Scientist: The target is the ribosomal processing cysteine protease Prp from Tissierella.

Target sequence: MIKIKLFSDSLGNIKSYDIKGHANFAPFGEDIVCAAISVLSQTTLMGLVEVLQLQRNEIFYKIDEDTGYLNVELKNVKNERVLEKTQILLQTFKLGIESIRENYPGNVKIEYRRCDR

Starting minibinder: SDEMDALVAELMEDKKELARLMGKDIEKFSDEELSELANLLERIAQRFVKVMQVTEPDDPEIRELRETVVSRLYSALGEVMGIAEERKKRRAQ

In silico complex, binder last:
């Protein structure tokens, strides 16, 4: 079971995501779902860091490969055009994982959280 | 770099294609759809390998994360090829 949390503010902007729970023993078909989620999550992080060039004060990420944990958080992104572009990446990520969950509900769980504070 | 920017753009298109294919139950894929998925998984893995060749991330955990996705992509490719081989055996019976 892959567990994904999406944290959004009151405007609907996604501010953070985390992913955990890649199984060490994969039943038939689970490696494909796990690979798909990994591609979506990592290309989103690459887009934020490499394409949008968010600086260390604008983005936080934490990785723990022992537990299969990835957390990515937007911080103080001051430029409005850059912030809008982050939402293109993050909303596309959300649509992708929702599409996978629709067809593989036993493999993917998504929680939606508010982060106004 | 221009090479890194191109790789990231290609990976962004690849993730859209992957999400589209995974929007259908793999048990219901045609043989052509299975081949399309296998080709895509291999192409994505090769692009992640290339990313690791053209950049050195400041954070060694990022390098490890990229290596892990490559490993997972080849494992997934093996599953897809296993489905295709099983179908071939059933038709031969």
């Amino acid at each position: 079971m892959i567990k994904i949390k999406l944290f959004s503010d009151s405007l609907g902007n996604i501010k953070s995501y985390d992913i955990k729970g890649h199984a060490n023993f994969a039943p038939f078909g689970e490696d494909i779902v796990c690979a798909a989620i990994s591609v979506l999550s990592q290309t989103t992080l690459m887009g934020l860091v490499e394409v949008l060039q968010l600086q260390r004060n604008e983005i936080f990420y934490k990785i723990d490969e022992d537990t299969g944990y990835l957390n990515v958080e937007l911080k103080n992104v001051k430029n409005e055009r850059v912030l809008e572009k982050t939402q293109i990446l993050l909303q596309t990520f959300k649509l992708g994982i929702e599409s996978i969950r629709e067809n593989y509900p036993g493999n993917v769980k998504i929680e939606y959280r508010r982060c106004d504070r | 770099s221009d090479e890194m920017d191109a790789l990231v753009a290609e990976l962004m298109e690849d993730k859209k294609e992957l999400a589209r294919l995974m929007g259908k139950d793999i048990e219901k894929f045609s043989d052509e759809e299975l081949s399309e998925l296998a080709n895509l998984l291999e192409r994505i893995a090769q692009r992640f390998v290339k990313v690791m060749q053209v950049t050195e991330p400041d954070d060694p955990e990022i390098r490890e994360l990229r290596e892990t996705v490559v490993s997972r992509l080849y494992s997934a490719l093996g599953e897809v090829m296993g489905i295709a081989e099983e179908r071939k055996k059933r038709r031969a019976q």

Every structure and binding outcome here is predicted by computation, not measured.

What does M22L do in the binder?

Colleague: Predicted affinity increases, making this the current lead. Leucine keeps methionine's packing against target Ile32 and Tyr104, though not Val33, and binder Ala19 gains a backbone hydrogen bond to target Ser99. The less flexible leucine may suit this hydrophobic patch.

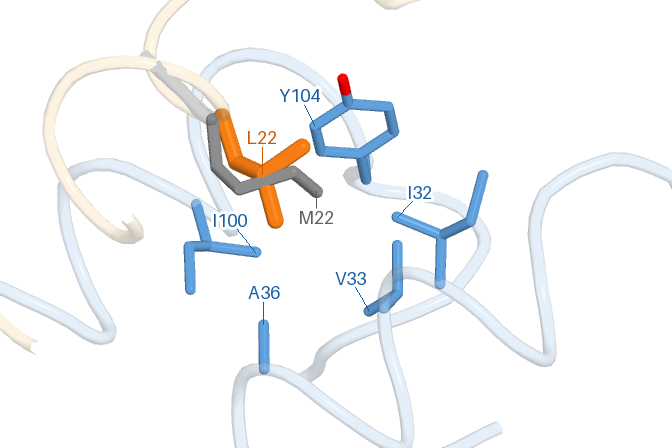
M22L beside target Ile32, Val33 and Tyr104, with the old side chain gray, the new one orange and target residues blue. Each close-up shows one of several predicted models, with close polar atoms joined by dashes; some don't hold up in repeat predictions, and the text doesn't count them.

Scientist: What about K15Q on that lead?

Colleague: Computed binding goes down. Lysine rests against target Leu40, whereas glutamine hydrogen-bonds to its backbone and to Thr43 and Thr44. The binder shifts, and its Leu11 loses target Met46, so the new bonds may come at the expense of existing packing.

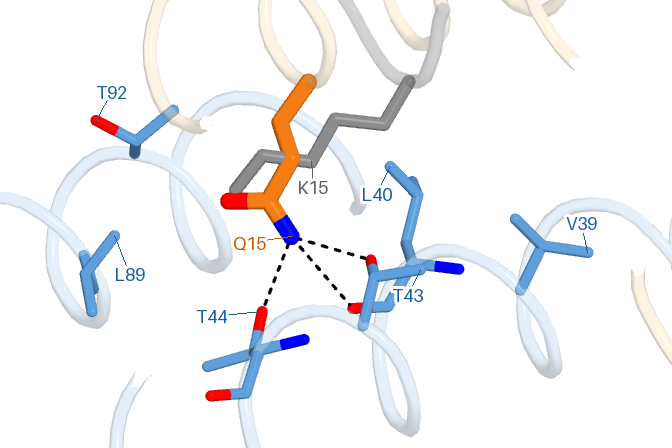
K15Q with target Leu40, Thr43 and Thr44.

Scientist: How does F48Y+R72L+S75A fare?

Colleague: Predicted affinity falls sharply. Leu72 loses arginine's hydrogen bond to target Ser38 and its packing against His22, Cys34 and Ala35. Ala75 drops the hydrogen bond to target Asp31, and Tyr48 loses target Thr43. The polar losses could matter, but no change is isolated.

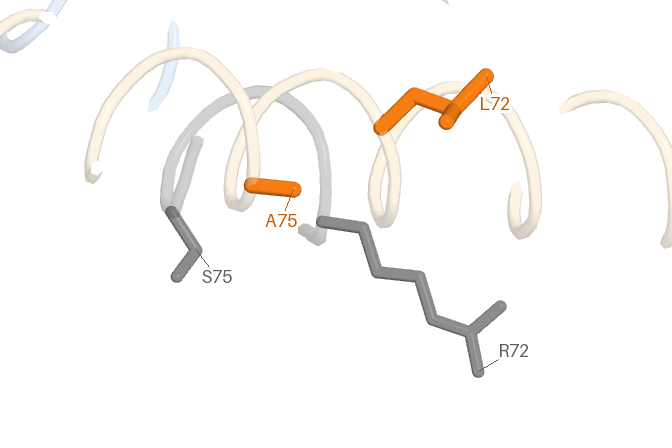
R72L+S75A, with the earlier binder overlaid on the variant's pose.

Scientist: And M4N+K24Y+F48H?

Colleague: It is far inferior by the score. Binder Phe48 lies against target Gln42, Thr43 and Met46, which histidine only grazes. Position 4 trades target Met46 and Glu50 for Val51, and the backbone bond at position 24 moves from target Tyr104 to Asn103. Thinner hydrophobic cover over Met46 is one possible cause.

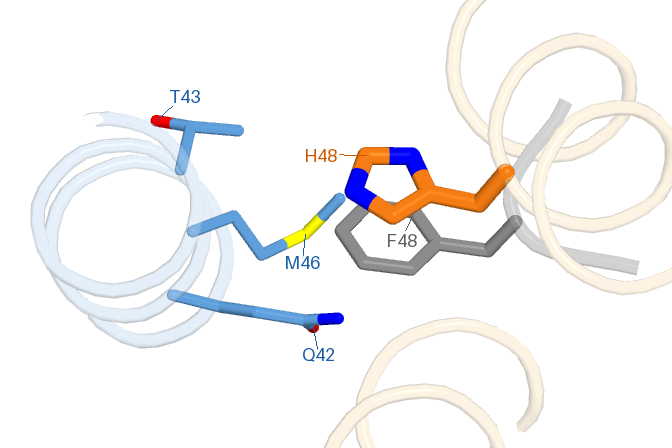
F48H with target Gln42, Thr43 and Met46.

Scientist: What happens with R66F?

Colleague: Computed binding goes down steeply. Phenylalanine packs against target Gln42 and Met46 but gives up arginine's salt bridge to Glu50. That suggests the charge pair is worth more here than added nonpolar surface.

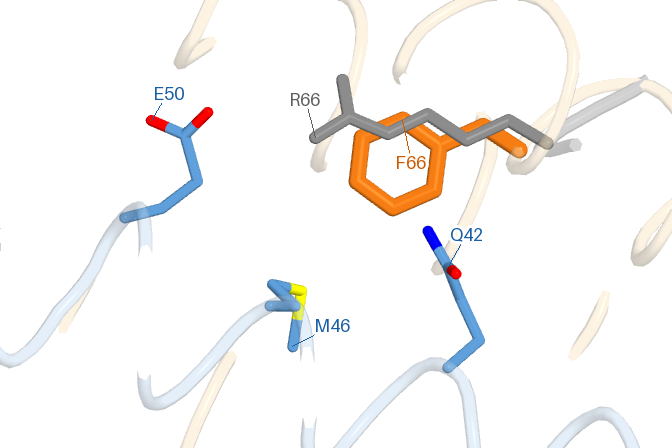
R66F near target Gln42, Met46 and Glu50.

Scientist: The next step is S75K.

Colleague: Predicted affinity is essentially unchanged, so the lead keeps serine. Its hydrogen bond to target Asp31 gives way to lysine packing against the same residue, which suggests that bond is dispensable.

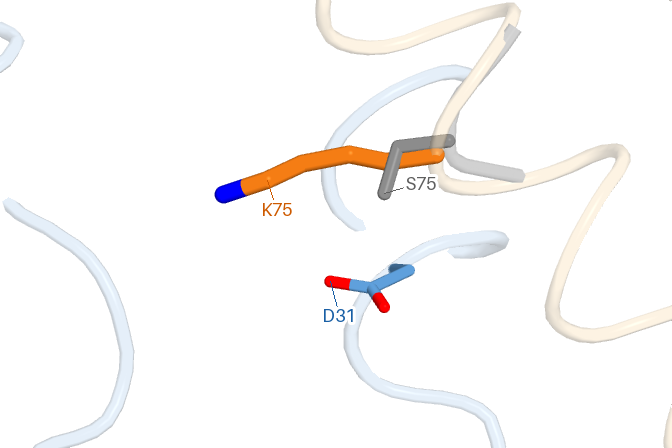
S75K beside target Asp31.

Scientist: What comes of K15R+I62V+T68S?

Colleague: This is predicted to weaken binding greatly. The binder sits differently: position 15 loses target Leu40, position 62 loses target Tyr61, and position 68 loses its glancing touch on target Glu65. Each change is chemically conservative, and the contacts don't reveal which is responsible.

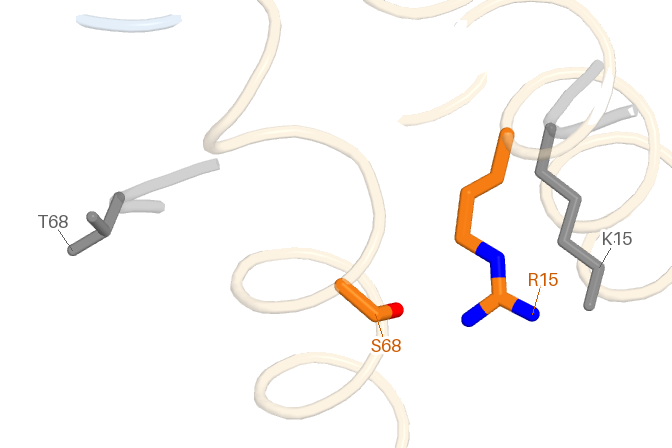
K15R+T68S, with the earlier binder superimposed on the variant's pose.

Scientist: How about A76L?

Colleague: Predicted affinity decreases markedly. Alanine nestles against target Ile32, while leucine finds no lasting partner and the binder docks differently. There is probably too little room for a larger side chain.

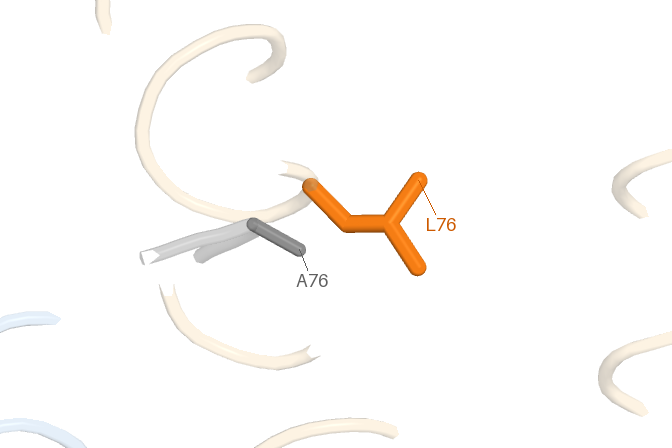
A76L, with the earlier binder placed in the variant's pose.

Scientist: And E61R?

Colleague: Computed binding drops a long way. Binder Glu61 lies against target Ile63, but arginine makes no stable contact and the binding arrangement changes. Reversed charge or extra length could be the cause.

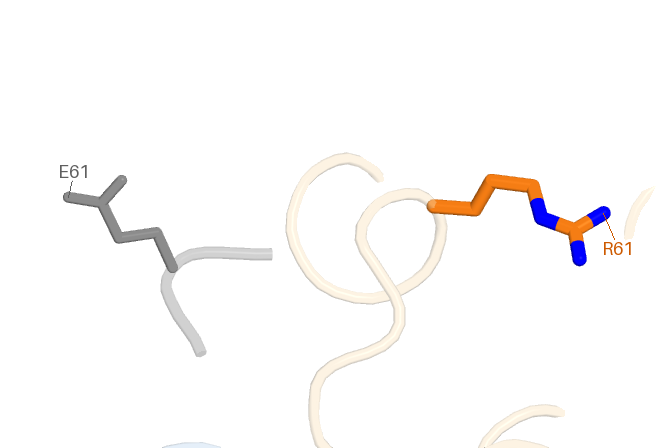
E61R, with both binders aligned in the variant's pose.

Scientist: What does K15R+L65A+L73A give?

Colleague: A large fall in predicted affinity. In the lead, Lys15 touches target Leu40, Leu65 touches target Gln42 and Ile63, and Leu73 touches target Val39. The variant cannot be placed reliably, so its contacts are unknown. Trimming both leucines plausibly removes hydrophobic support, though K15R may contribute.

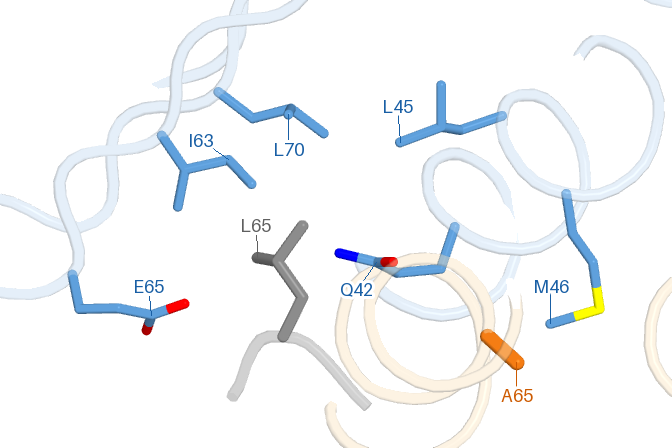
L65A, laid onto the earlier pose, near target Gln42, Ile63 and Leu70.

Scientist: What does A19V+M52I+E64K give?

Colleague: A large rise in predicted affinity, and these changes join M22L in the current lead. Val19 packs against target Leu40, replacing alanine's backbone bond to Ser99. Binder Glu64 sits near the likewise negative target Glu65, whereas Lys64 packs against it. Position 52 has no persistent target contact either way. Added hydrophobic packing and relief of repulsion are plausible reasons, but their shares can't be separated.

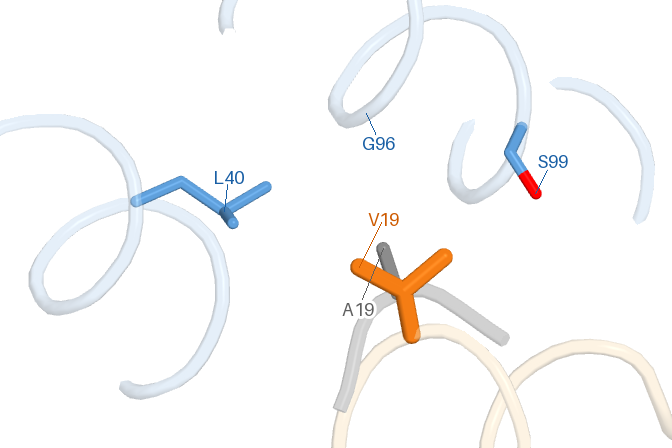
A19V with target Leu40, Gly96 and Ser99.

Scientist: From that lead, how does V8H do?

Colleague: It is much inferior by the score. Valine lies against target Met46 and Val51; histidine holds neither, and the binder adopts another placement. A larger, polar ring seems poorly suited to this nonpolar patch.

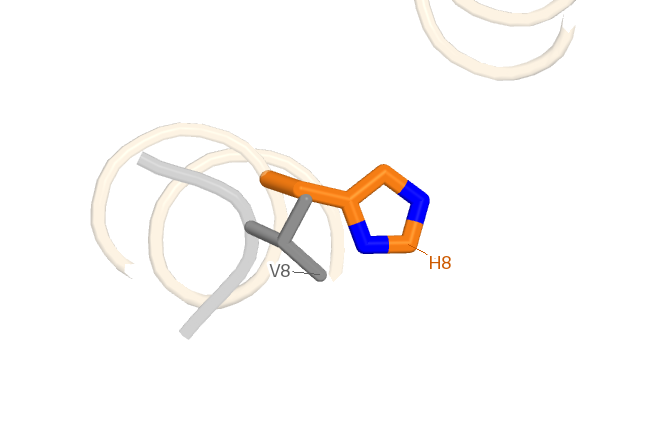
V8H, with the earlier binder overlaid on the variant's pose.

Scientist: And I44L+L65W+R66K?

Colleague: Computed binding goes down substantially. Lys66 preserves the salt bridge to target Glu50, but in an altered pose position 44 loses target Val39, and position 65 loses target Ile63 and Leu70. Tryptophan's bulk is a suspect, though it isn't tested alone.

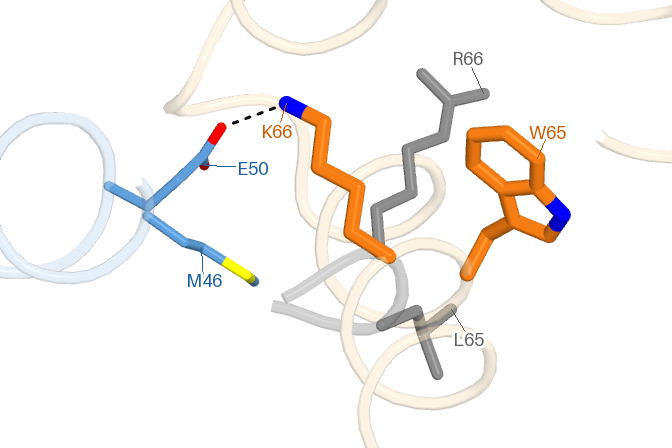
L65W+R66K with target Met46 and Glu50, the earlier binder overlaid on the variant's pose.

Scientist: What follows from E61L+R72K+A76G?

Colleague: Predicted affinity decreases greatly. The binder repositions, and all these sites disengage: position 61 from target Tyr61, Lys62 and Ile63, position 72 from target Cys34, Ala35 and Ser38, and position 76 from target Ile32. Lost hydrogen bonds may contribute, and glycine could also loosen the helix.

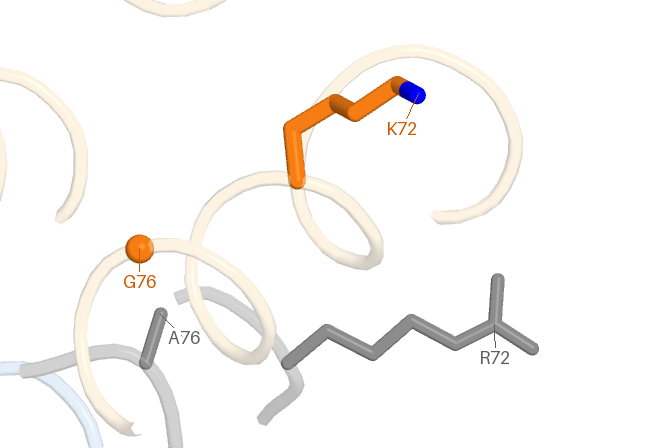
R72K+A76G, with both binders aligned in the variant's pose.

Scientist: The next step is L22H+D59Y+E61Y.

Colleague: That is predicted to weaken binding. His22 adds contacts with target Ala36, Ile100 and Asn103. However, Tyr59 replaces aspartate's salt bridge to target Arg56 and hydrogen bond to target Tyr61 with packing alone, and binder position 61 loses its hydrogen bond to the backbone of target Ile63. The new contacts apparently don't repay those polar losses.

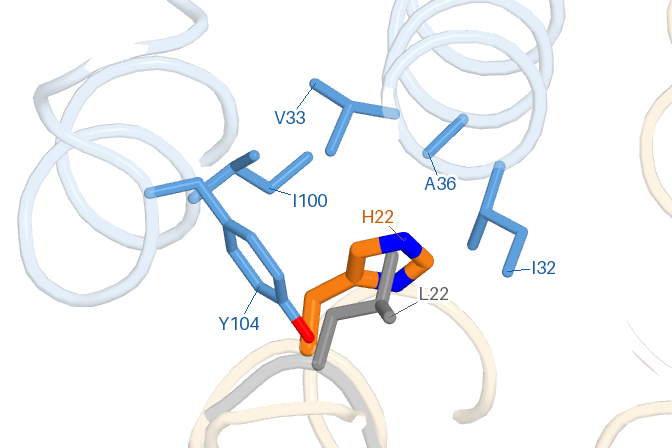
L22H among target Ile32, Ala36, Ile100 and Tyr104.

Scientist: What about M4F?

Colleague: Predicted affinity falls heavily. Methionine leans on target Glu50, whereas phenylalanine has no stable contact and the binder settles elsewhere. A rigid ring may not fit where a flexible chain does.

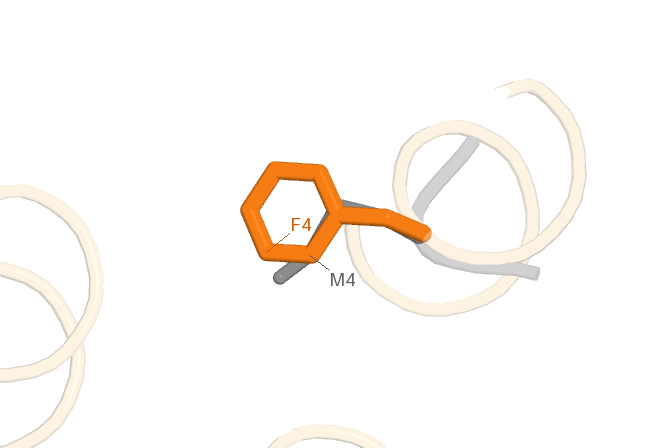
M4F, with the earlier binder superimposed on the variant's pose.

Scientist: How does K24L+E61Q+E79L compare?

Colleague: By the score, it is far inferior. Binder Glu79 hydrogen-bonds to the backbone of target Gly29, Asp31 and Ile32, which leucine's side chain cannot do. In the changed pose, positions 24 and 61 also lose their bonds to target Tyr104 and Ile63, respectively. Glu79 may cap the start of a target helix, useful despite Asp31's nearby negative charge, but its effect isn't isolated.

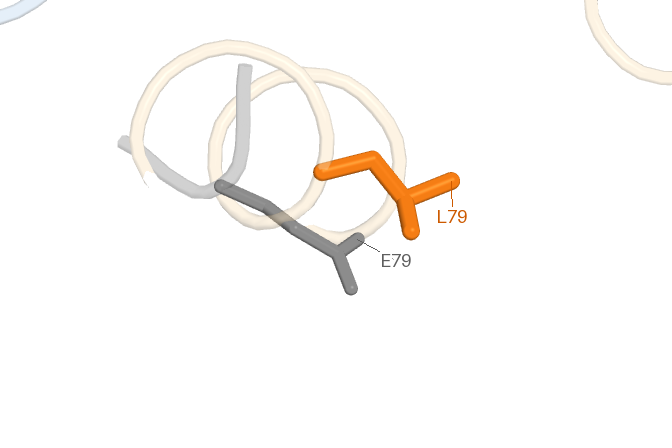
E79L, with the earlier binder placed in the variant's pose.

Scientist: And M4S+I62F+V69Q?

Colleague: Computed binding goes down. Ser4 swaps packing against target Glu50 for a hydrogen bond, Phe62 adds target Leu45 to Val49 and Tyr61, and Gln69 keeps valine's contacts while hydrogen-bonding to target Ser38 and Gln42. These gains don't explain the decline; the cost of burying polar groups is one possibility.

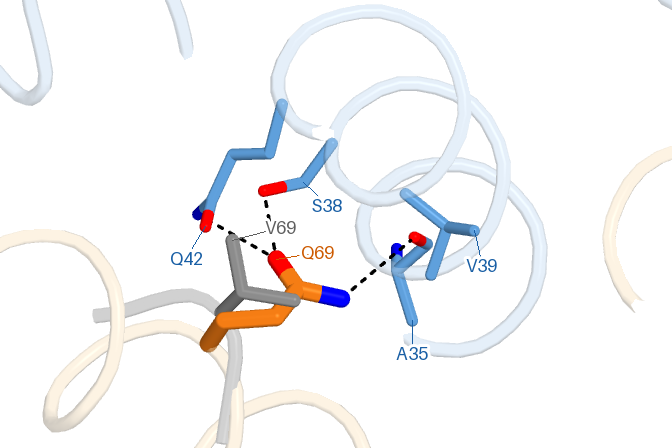
V69Q with target Ser38, Val39 and Gln42.

Scientist: Which design is best overall?

Colleague: The one carrying A19V+M22L+M52I+E64K, whose predicted affinity is far above the starting design's.

Final sequence: SDEMDALVAELMEDKKELVRLLGKDIEKFSDEELSELANLLERIAQRFVKVIQVTEPDDPEIRKLRETVVSRLYSALGEVMGIAEERKKRRAQ

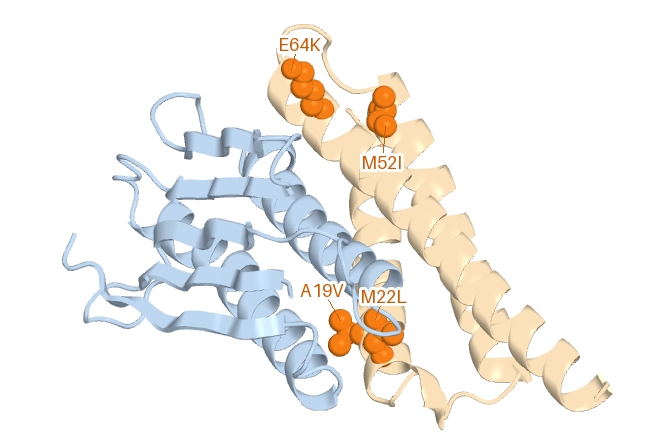
The whole final complex, with the target pale blue, the binder pale orange and the changed side chains as orange spheres.

Scientist: So what does this target want from a binder?

Colleague: The predictions favor closely fitted hydrophobic side chains along the target's helices. Binder Val8, Leu11 and Phe48 cover target Met46; binder Val19 meets Leu40; binder Ile44 and Leu73 meet Val39; and binder Leu22 and the small Ala76 meet Ile32. Binder Leu65 extends this packing to the target's strands at Ile63 and Leu70.

Around that core, they favor matched polar groups: binder Arg66 for target Glu50, Asp59 for target Arg56, Arg72 for target Ser38, Glu61 and Glu79 for the target backbone, and Lys64 beside target Glu65. Many of these preferences are inferred from combined changes or contacts alone, so they are less certain.

They disfavor extra bulk at binder position 76, phenylalanine at 4 or 66, histidine at 8, glutamine at 15 and arginine at 61. New contacts are no guarantee of stronger predicted binding, especially when they cost a salt bridge or disturb the existing fit.